# Mutations in a nanobody directed at LptB

The target is the lipopolysaccharide export system ATP-binding protein LptB of Clostridium perfringens.

Target sequence: MLEICNLNKSFDGKKILSNINLNVNYGEIYGIIGPNGAGKTTLLNSIIGLYKLDSGKIKFDKKELIKPYEVDIKKSIGFIPDNPILFEYLSGYENLEFFSILNGNNFSFEECNILLEEFNIKTDANKLVKNFSKGMKQKLMLISTIMNNSKLIILDEPTTGLDPISILELKNKIKFLKNKDLILIIATHDMNFLEEICDRVAIIVNGKLLAQDTPTNLYKKTNTNSLEKVLWEMVGR

Starting nanobody, numbered sequentially along the chain: QVQLVESGGGLVQAGGSLRLSCAASGFTVSERNMYWYRQAPGKEREWVAAIFPTGGPTEYADSVKGRFTISRDNAKNTVYLQMNSLKPEDTAVYYCYVASEDNYWGQGTQVTVSA

Predicted structure:
């Protein structure tokens, strides 16, 4: 379980996040939506330990996270940024083995091949990553997080630059990961993507969490029928 | 049977150089990712350098980048670690490693860098 308690964060005296309170359960796909500049990326970077908080706390499995994060905590967190961080001059297999080495884990060729088949990229795994599409690079990063036993997986703007078929494949991968007793956090402005897959969504505007609920309950509360309209109601009113 | 045997360690003054060797048997070094690790007293084993079969790229830990060079000699089935500009904090037992079904380590070779 991930818990955020009264989190505050400023840069250069300007408050970016104000009194954020939320929780995310295992087996849950948790969406974070809001306008550009609302603080979504600052929230994600705070969770992964990049920032010193002004105040508040973050707990993971009832342990308070204190910078610098312990090695075991870092290993538990998989972060997939908008721009994949991969060794483009190495093959898919070479990347997966090397990330296991860097994360202090033993590499299992058996597990690697099972996951490559599950994600439908095994036939490309011997090719250089520089020749991978963005969708293939994201699949590789997801496989790496699973192989490194990440329990918390965070995706930042994962649909940017993907075609419609690649977006459908990403939805299927996320549903696959949900079955693995993981915490999944997806921050995006792609409302249609989240409507089909998320269990709950947080709405962040101007650094404040305005709502945290199921899409169905949010539709009822705002008398709307889409997350886009929910956001419009909360930003404008 | 996969075996890795390190050699070339010793005592050296700060600023000096050493070349470590890892003689491999039971597999071909040019076909596998090969790694150097080190373990300082009271610390966990840490990765130092990697050499890859695809085009032979190399990667290094930030603490050794620019000072250490990993290489291989395919005819001798041997991997090397050239260590230059050595510092006291480089003092450790150095291990050669290959990942496989059973992940194989060498026995280690001691490197000691005096002030």
């Amino acid at each position: 379980m991930l818990e955020i308690c009264n989190l505050n964060k400023s840069f250069d005296g300007k408050k970016i996040l104000s009194n954020i309170n939320l929780n995310v359960n295992y087996g849950e796909i948790y969406g974070i939506i809001g306008p550009n500049g609302a603080g979504k990326t600052t929230l994600l970077n705070s969770i992964i330990g990049l920032y010193k908080l002004d105040s508040g706390k973050i707990k993971f499995d009832k342990k308070e996270l204190i910078k610098p994060y312990e090695v075991d905590i870092k290993k538990s967190i998989g972060f997939i940024p908008d721009n994949p961080i991969l060794f483009e001059y190495l093959s898919g297999y070479e990347n997966l083995e090397f990330f296991s080495i860097l994360n202090g884990n033993n590499f299992s060729f058996e597990e690697c091949n099972i996951l490559l088949e599950e994600f439908n990229i095994k036939t490309d795994a011997n090719k250089l990553v520089k020749n991978f599409s963005k969708g293939m690079k994201q699949k590789l990063m997801l496989i790496s997080t699973i192989m490194n036993n990440s329990k918390l997986i965070i995706l930042d703007e994962p649909t940017t630059g993907l075609d419609p078929i690649s977006i459908l494949e990403l939805k299927n991968k996320i549903k696959f990961l949900k079955n693995k007793d993981l915490i999944l956090i997806i921050a995006t402005h792609d409302m249609n993507f989240l409507e089909e897959i998320c269990d709950r969504v947080a709405i962040i505007v101007n650094g404040k969490l305005l709502a945290q609920d199921t899409p169905t309950n949010l539709y009822k509360k705002t008398n709307t029928n889409s997350l886009e309209k929910v956001l419009w109601e909360m930003v404008g009113r | 049977q996969v075996q890795l045997v390190e050699s070339g360690g010793g005592l050296v003054q700060a600023g000096g150089s050493l070349r470590l060797s890892c003689a491999a048997s039971g597999f071909t070094v040019s076909e596998r990712n090969m790694y150097w690790y080190r373990q300082a007293p009271g610390k966990e084993r840490e990765w130092v350098a990697a050499i890859f079969p695809t085009g032979g790229p190399t990667e290094y830990a930030d603490s050794v980048k620019g000072r250490f060079t990993i290489s291989r000699d395919n005819a001798k089935n041997t991997v090397y670690l050239q260590m230059n500009s050595l510092k006291p904090e480089d003092t450790a037992v150095y291990y050669c490693y290959v990942a496989s079904e059973d992940n194989y380590w060498g026995q280690g070779t001691q490197v000691t860098v005096s002030a």

All structures and binding outcomes here are computed predictions, not measurements.

## F52V

As a result of F52V in CDR2, much of the predicted affinity is lost, and the starting design remains the incumbent, the best so far. The binder's Phe52 lies against target Leu90, Glu94 and Phe98, whereas the valine mutant cannot be placed reliably on LptB. Valine is probably too short to cover the same surface.

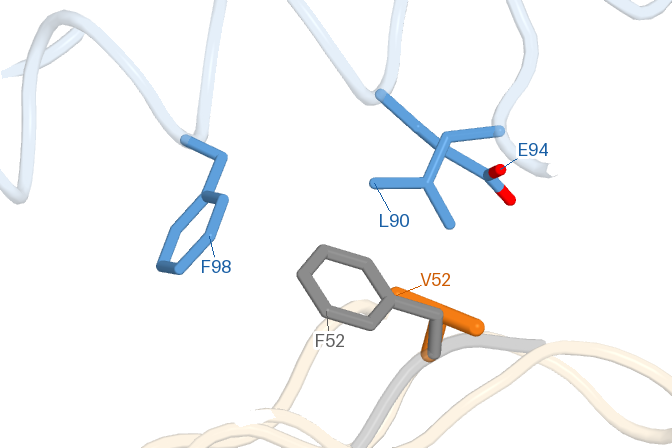
F52V overlaid on the earlier pose, with the old side chain gray, the new one orange, and target Leu90, Glu94 and Phe98 blue. Only one of the repeated predictions is pictured each time, with dashes for its possible hydrogen bonds; only those that persist from model to model count as bonds in the text.

## Y35R and Y97H

If Y35R in CDR1 and Y97H in CDR3 go ahead, the incumbent is predicted to remain by far the better binder. Its Tyr35 hydrogen-bonds to target Glu97 and touches Phe98 and Ile101, and its Tyr97 also meets Ile101. The mutant has no dependable binding mode. Although arginine could pair with a glutamate, both replacements are more polar and may suit this largely nonpolar patch poorly.

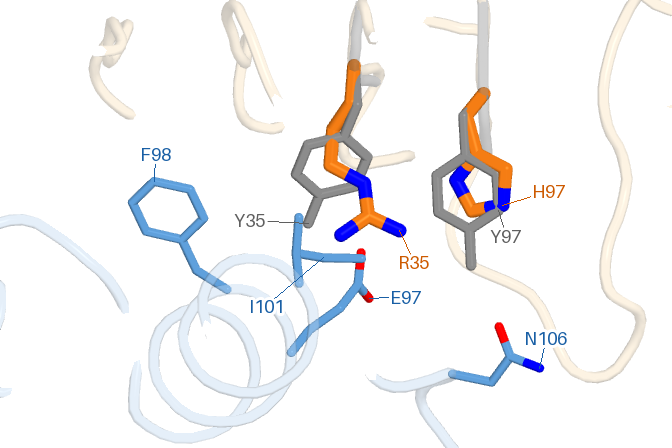
Y35R and Y97H overlaid on the earlier pose, with target Glu97, Phe98, Ile101 and Asn106.

## E59F

The predicted binding call for E59F in CDR2 is a gain, and this mutant becomes the incumbent. The binder's Glu59 hydrogen-bonds to target Tyr89 and touches Phe98; Phe59 gives up that bond but rests against Phe87, Leu90 and Phe98. Nearby, binder Ala50 now reaches target Phe98, while binder Pro57 leaves Tyr89. Burying a ring in this hydrophobic cluster seems to be worth more than the hydrogen bond.

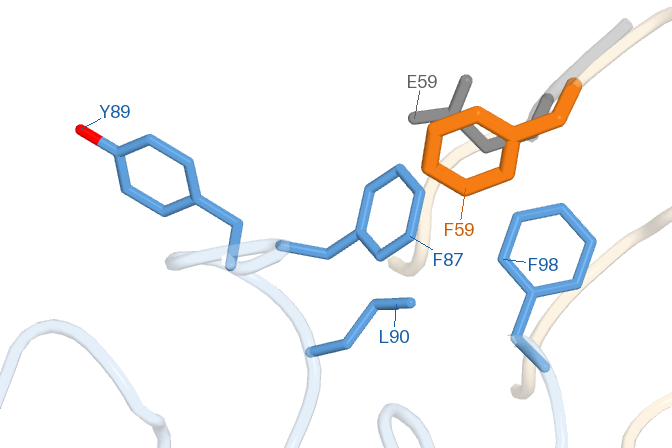
E59F with target Phe87, Tyr89, Leu90 and Phe98.

## F52T

With F52T, modelled affinity drops steeply. The ring's contacts with target Leu90, Glu94 and Phe98 give way to an uncertain placement of the whole nanobody. Threonine is about as small as valine and more polar, so it presumably leaves a similar gap.

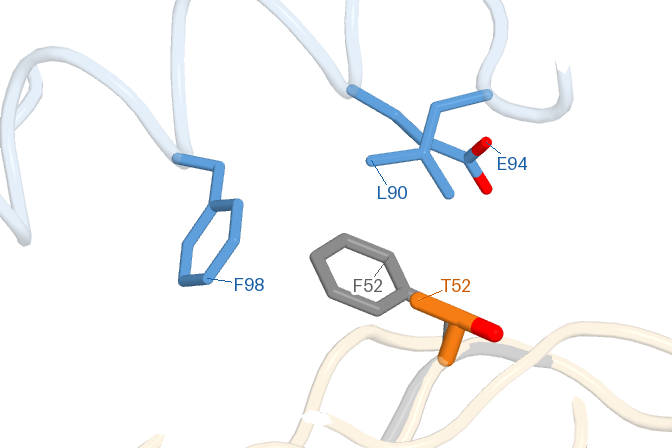
F52T overlaid on the earlier pose, with target Leu90, Glu94 and Phe98.

## F52K and P53W

If F52K and P53W are made together in CDR2, the incumbent is expected to bind far better than the mutant. Binder Pro53 only grazes target Glu94, while Phe52 is well engaged, and no convincing complex forms once both are replaced. Losing the phenyl ring could suffice, though the bulky tryptophan may contribute.

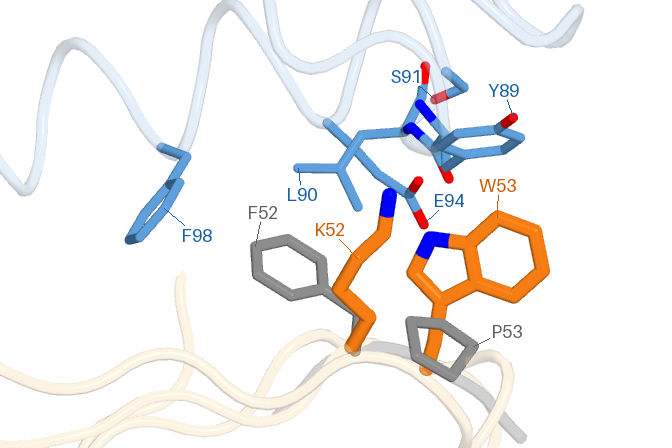
F52K and P53W overlaid on the earlier pose, with target Tyr89, Leu90, Ser91, Glu94 and Phe98.

## Y35S and F59A

The computed call for Y35S with F59A is a large loss. The mutations remove two rings that meet target Phe98, along with the tyrosine hydroxyl that reaches target Glu97, and the mutant finds no settled position. Serine and alanine probably leave too much space unfilled, but their effects cannot be separated.

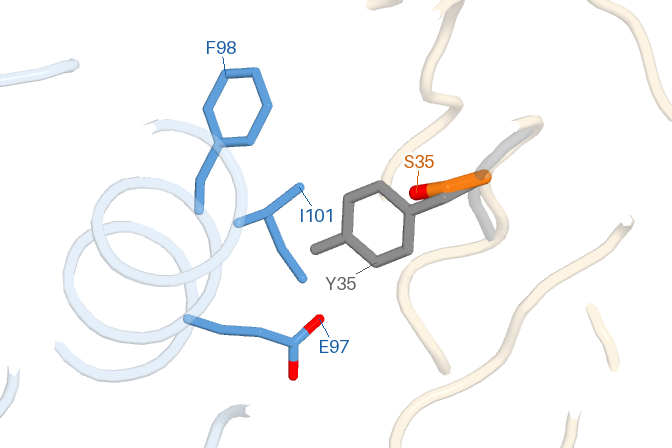
Y35S overlaid on the earlier pose, with target Glu97, Phe98 and Ile101.

## Y97D and S100G

As a result of Y97D and S100G in CDR3, predicted affinity falls sharply. In the incumbent, Tyr97 leans on target Ile101 and Ser100 brushes target Phe109; the mutant's contacts cannot be assigned. A carboxylate beside isoleucine may be unfavorable, and glycine may loosen the loop.

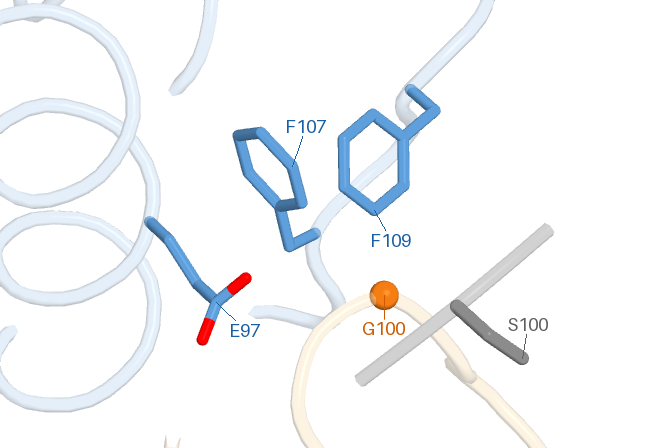
S100G overlaid on the earlier pose, with target Glu97, Phe107 and Phe109.

## F52M and S100L

Should F52M and S100L go ahead, the incumbent stays far ahead in predicted binding. The mutations replace the ring over target Leu90, Glu94 and Phe98 and the serine skimming Phe109, and yield no trustworthy arrangement. Methionine is hydrophobic but lacks a flat, rigid face, which may matter, as may the added bulk of leucine.

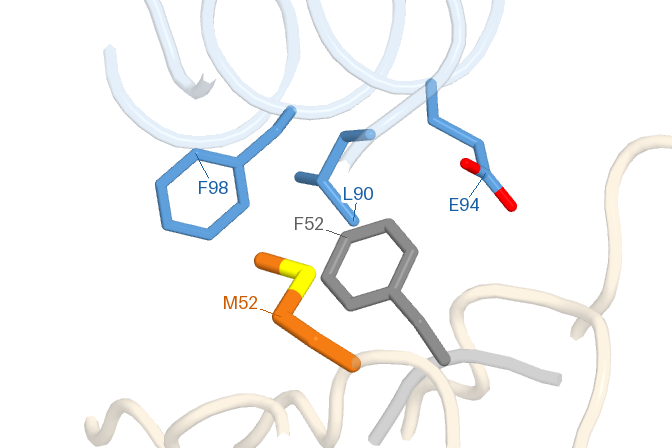
F52M with target Leu90, Glu94 and Phe98.

## F59I and A99N

The modelled call for F59I with A99N is a heavy loss. Binder Phe59 covers target Phe87, Leu90 and Phe98, and Ala99 in CDR3 sits against target Glu97, but the mutant's orientation is unresolved. Isoleucine may fail to span the cluster, or asparagine may crowd a space suited to a methyl group.

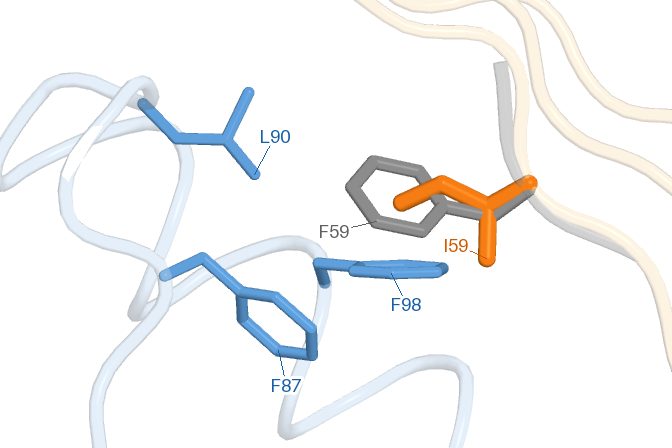
F59I overlaid on the earlier pose, with target Phe87, Leu90 and Phe98.

## A50Y and Y97F

Following A50Y and Y97F, a great deal of computed affinity is lost. The incumbent's Ala50, in CDR2, touches target Phe98, and its Tyr97 touches Ile101; the mutant has no well-defined interface. Crowding by the much larger Tyr50 seems a likelier cause than the removal of a hydroxyl at 97, though this pair does not isolate it.

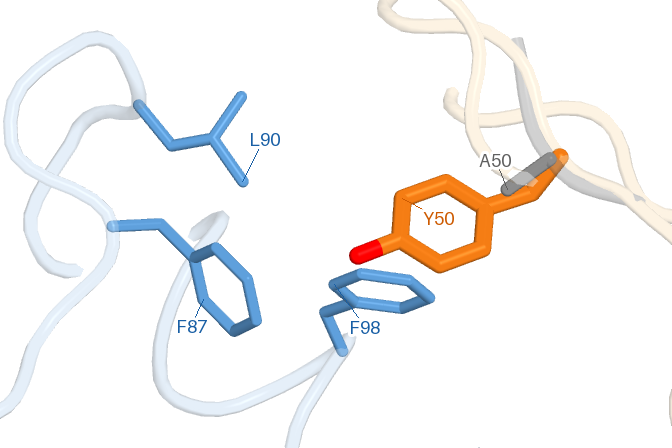
A50Y overlaid on the earlier pose, with target Phe87, Leu90 and Phe98.

## F59P

If F59P is introduced, the incumbent is predicted to be much the stronger binder. Pro59 still meets target Phe98 but no longer Phe87 or Leu90, and the binder's framework residues Tyr37 and Trp47 both part from target Ile101. Proline offers less surface and may also distort the backbone, which could explain the more distant losses.

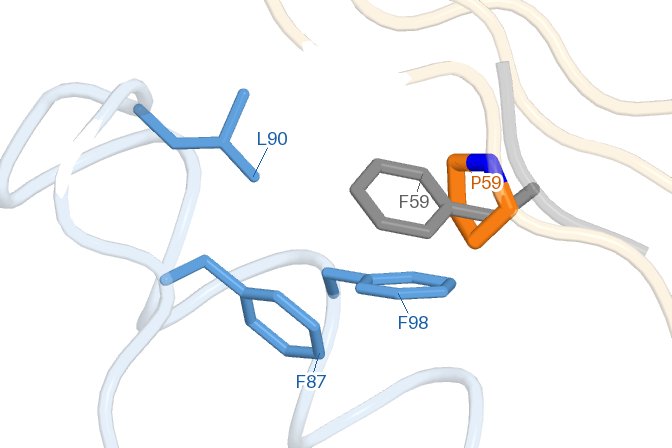
F59P with target Phe87, Leu90 and Phe98.

## F52L

For F52L, the predicted call is a large loss. Without the ring against target Leu90, Glu94 and Phe98, the nanobody again lacks a credible placement. Leucine is sizeable and nonpolar, so the position appears to need aromatic shape as well as hydrophobicity.

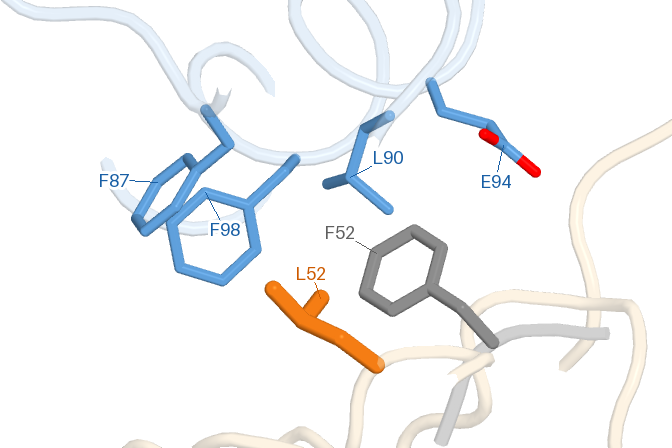
F52L with target Phe87, Leu90, Glu94 and Phe98.

## N33S and Y97F

As a result of N33S in CDR1 and Y97F, predicted affinity is gained, and both join E59F in the new incumbent. Binder Asn33 both hydrogen-bonds to and presses against target Glu97, whereas Ser33 keeps only the bond. Phe97 meets target Ile101 as the tyrosine does. Serine may make its bond with less crowding, but no added contact explains the gain, and neither mutation can be credited alone. The tolerance of Phe97 does strengthen the earlier suspicion of A50Y.

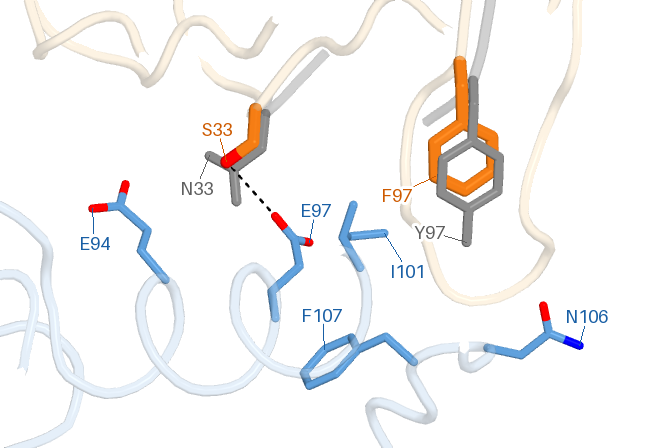
N33S and Y97F with target Glu94, Glu97, Ile101, Asn106 and Phe107.

## F59V

If F59V goes ahead, the incumbent keeps a wide lead in modelled binding. Val59 retains target Phe98 but misses Phe87 and Leu90. Elsewhere, binder Ala50 leaves target Phe98, binder Ala99 shifts from target Glu97 to Ile101, and binder Asn103 gains a hydrogen bond to target Asn106. The new contacts apparently cannot make up for the uncovered hydrophobic cluster.

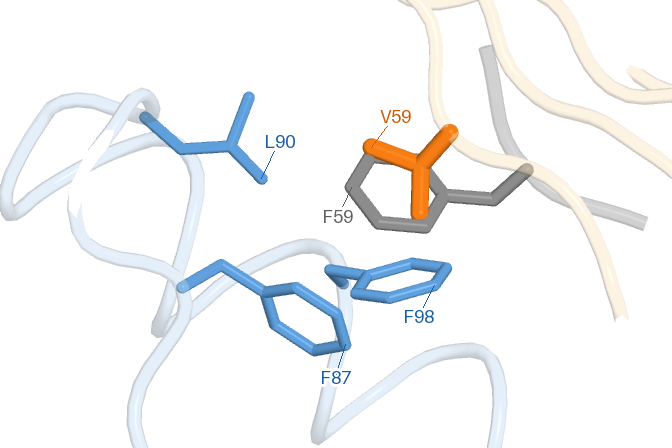
F59V with target Phe87, Leu90 and Phe98.

## P57A and F97Y

The computed call for P57A in CDR2 with F97Y is a gain, making this mutant the incumbent. Binder Pro57 rests on target Leu90, which Ala57 scarcely reaches, and the restored Tyr97 keeps the contact with target Ile101. These contacts do not account for the improvement. Removing proline might relax the loop, but that mutation is not tested alone.

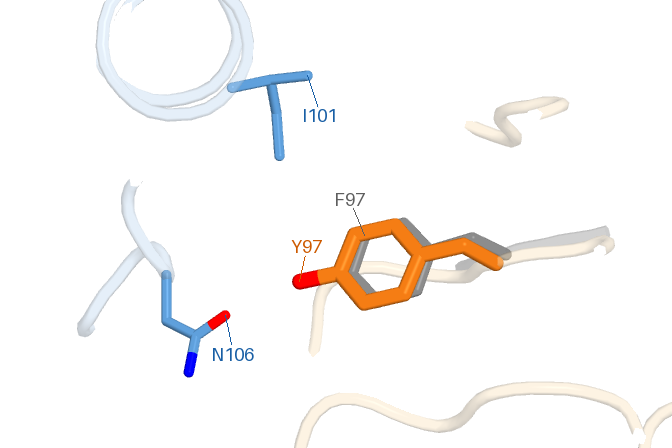
F97Y with target Ile101 and Asn106.

## F52V in the Ser33, Ala57, Phe59 background

When F52V is made in this incumbent, predicted affinity again falls steeply. Phe52 still bridges target Leu90, Glu94 and Phe98, and with valine no reliable complex emerges. The gains elsewhere do not seem to make this ring dispensable.

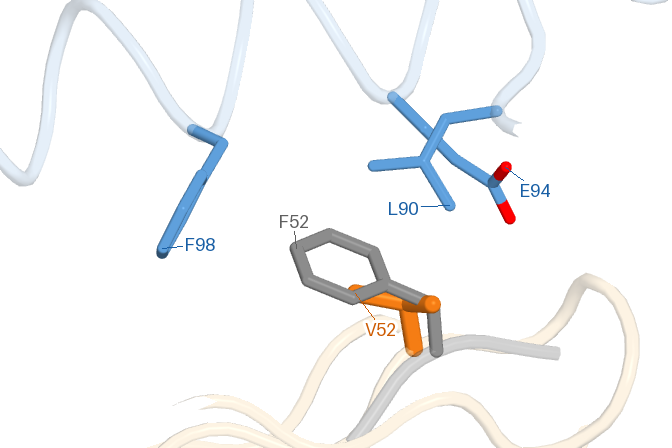
F52V with target Leu90, Glu94 and Phe98.

## S33R

If S33R is made, the incumbent is expected to remain the far better binder. Its Ser33 hydrogen-bonds to target Glu97, whereas the arginine mutant cannot be positioned with any certainty. Arginine complements the charge of glutamate but is probably too long for a site that accepts serine and asparagine.

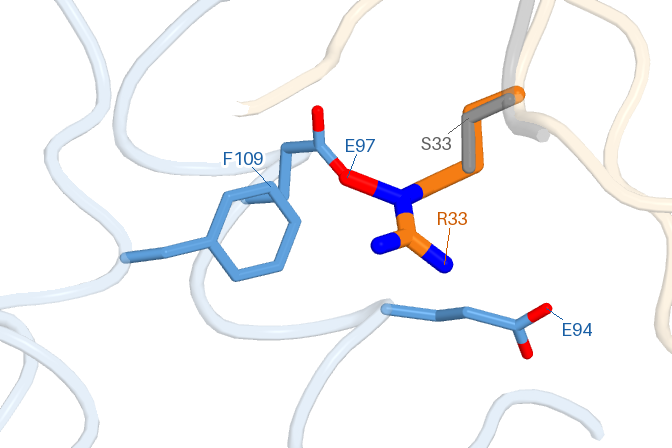
S33R with target Glu94, Glu97 and Phe109.

## The resulting design and what the predictions favor

The best design overall carries N33S, P57A and E59F, and is predicted, with a confidently modelled interface, to bind far better than the starting nanobody.

Final sequence: QVQLVESGGGLVQAGGSLRLSCAASGFTVSERSMYWYRQAPGKEREWVAAIFPTGGATFYADSVKGRFTISRDNAKNTVYLQMNSLKPEDTAVYYCYVASEDNYWGQGTQVTVSA

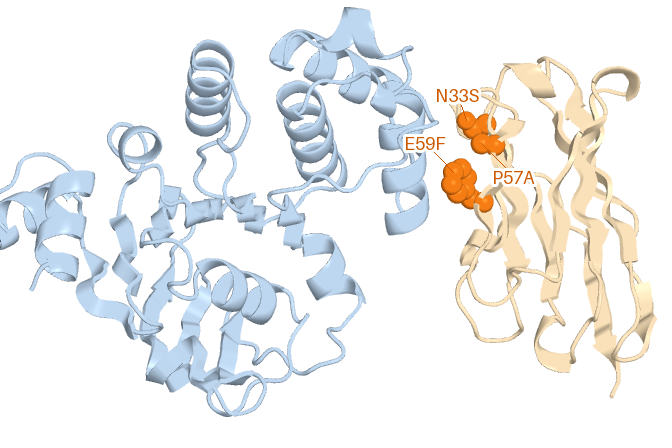
The whole final complex, with the target pale blue, the binder pale orange, and side chains that differ from the start as orange spheres.

The predictions favor aromatic side chains over the target's hydrophobic surface. Phenylalanine at binder position 52 covers Leu90, Glu94 and Phe98, and no tested replacement preserves predicted binding. Phenylalanine at 59 extends the cover to Phe87 and is the only gain traced to a single mutation. Binder Tyr35, Tyr37, Trp47 and a tyrosine or phenylalanine at 97 gather around target Ile101, with Trp47 also reaching Phe98 and Leu102.

The target's helical glutamates take neutral hydrogen-bond donors in these models: binder Ser33 and Tyr35 for Glu97, and Thr54 for Glu94. Alanine serves at binder positions 50, 57 and 99, although the evidence there comes only from paired mutations.

The predictions argue against non-aromatic residues at 52, proline or valine at 59, and arginine at 33. Less directly, they disfavor bulk at 50 and small or strongly polar replacements at 35 and 97. Every mutant that introduces arginine or lysine near the target's glutamates fares far worse, suggesting that opposite charge is no substitute for a close fit on this surface.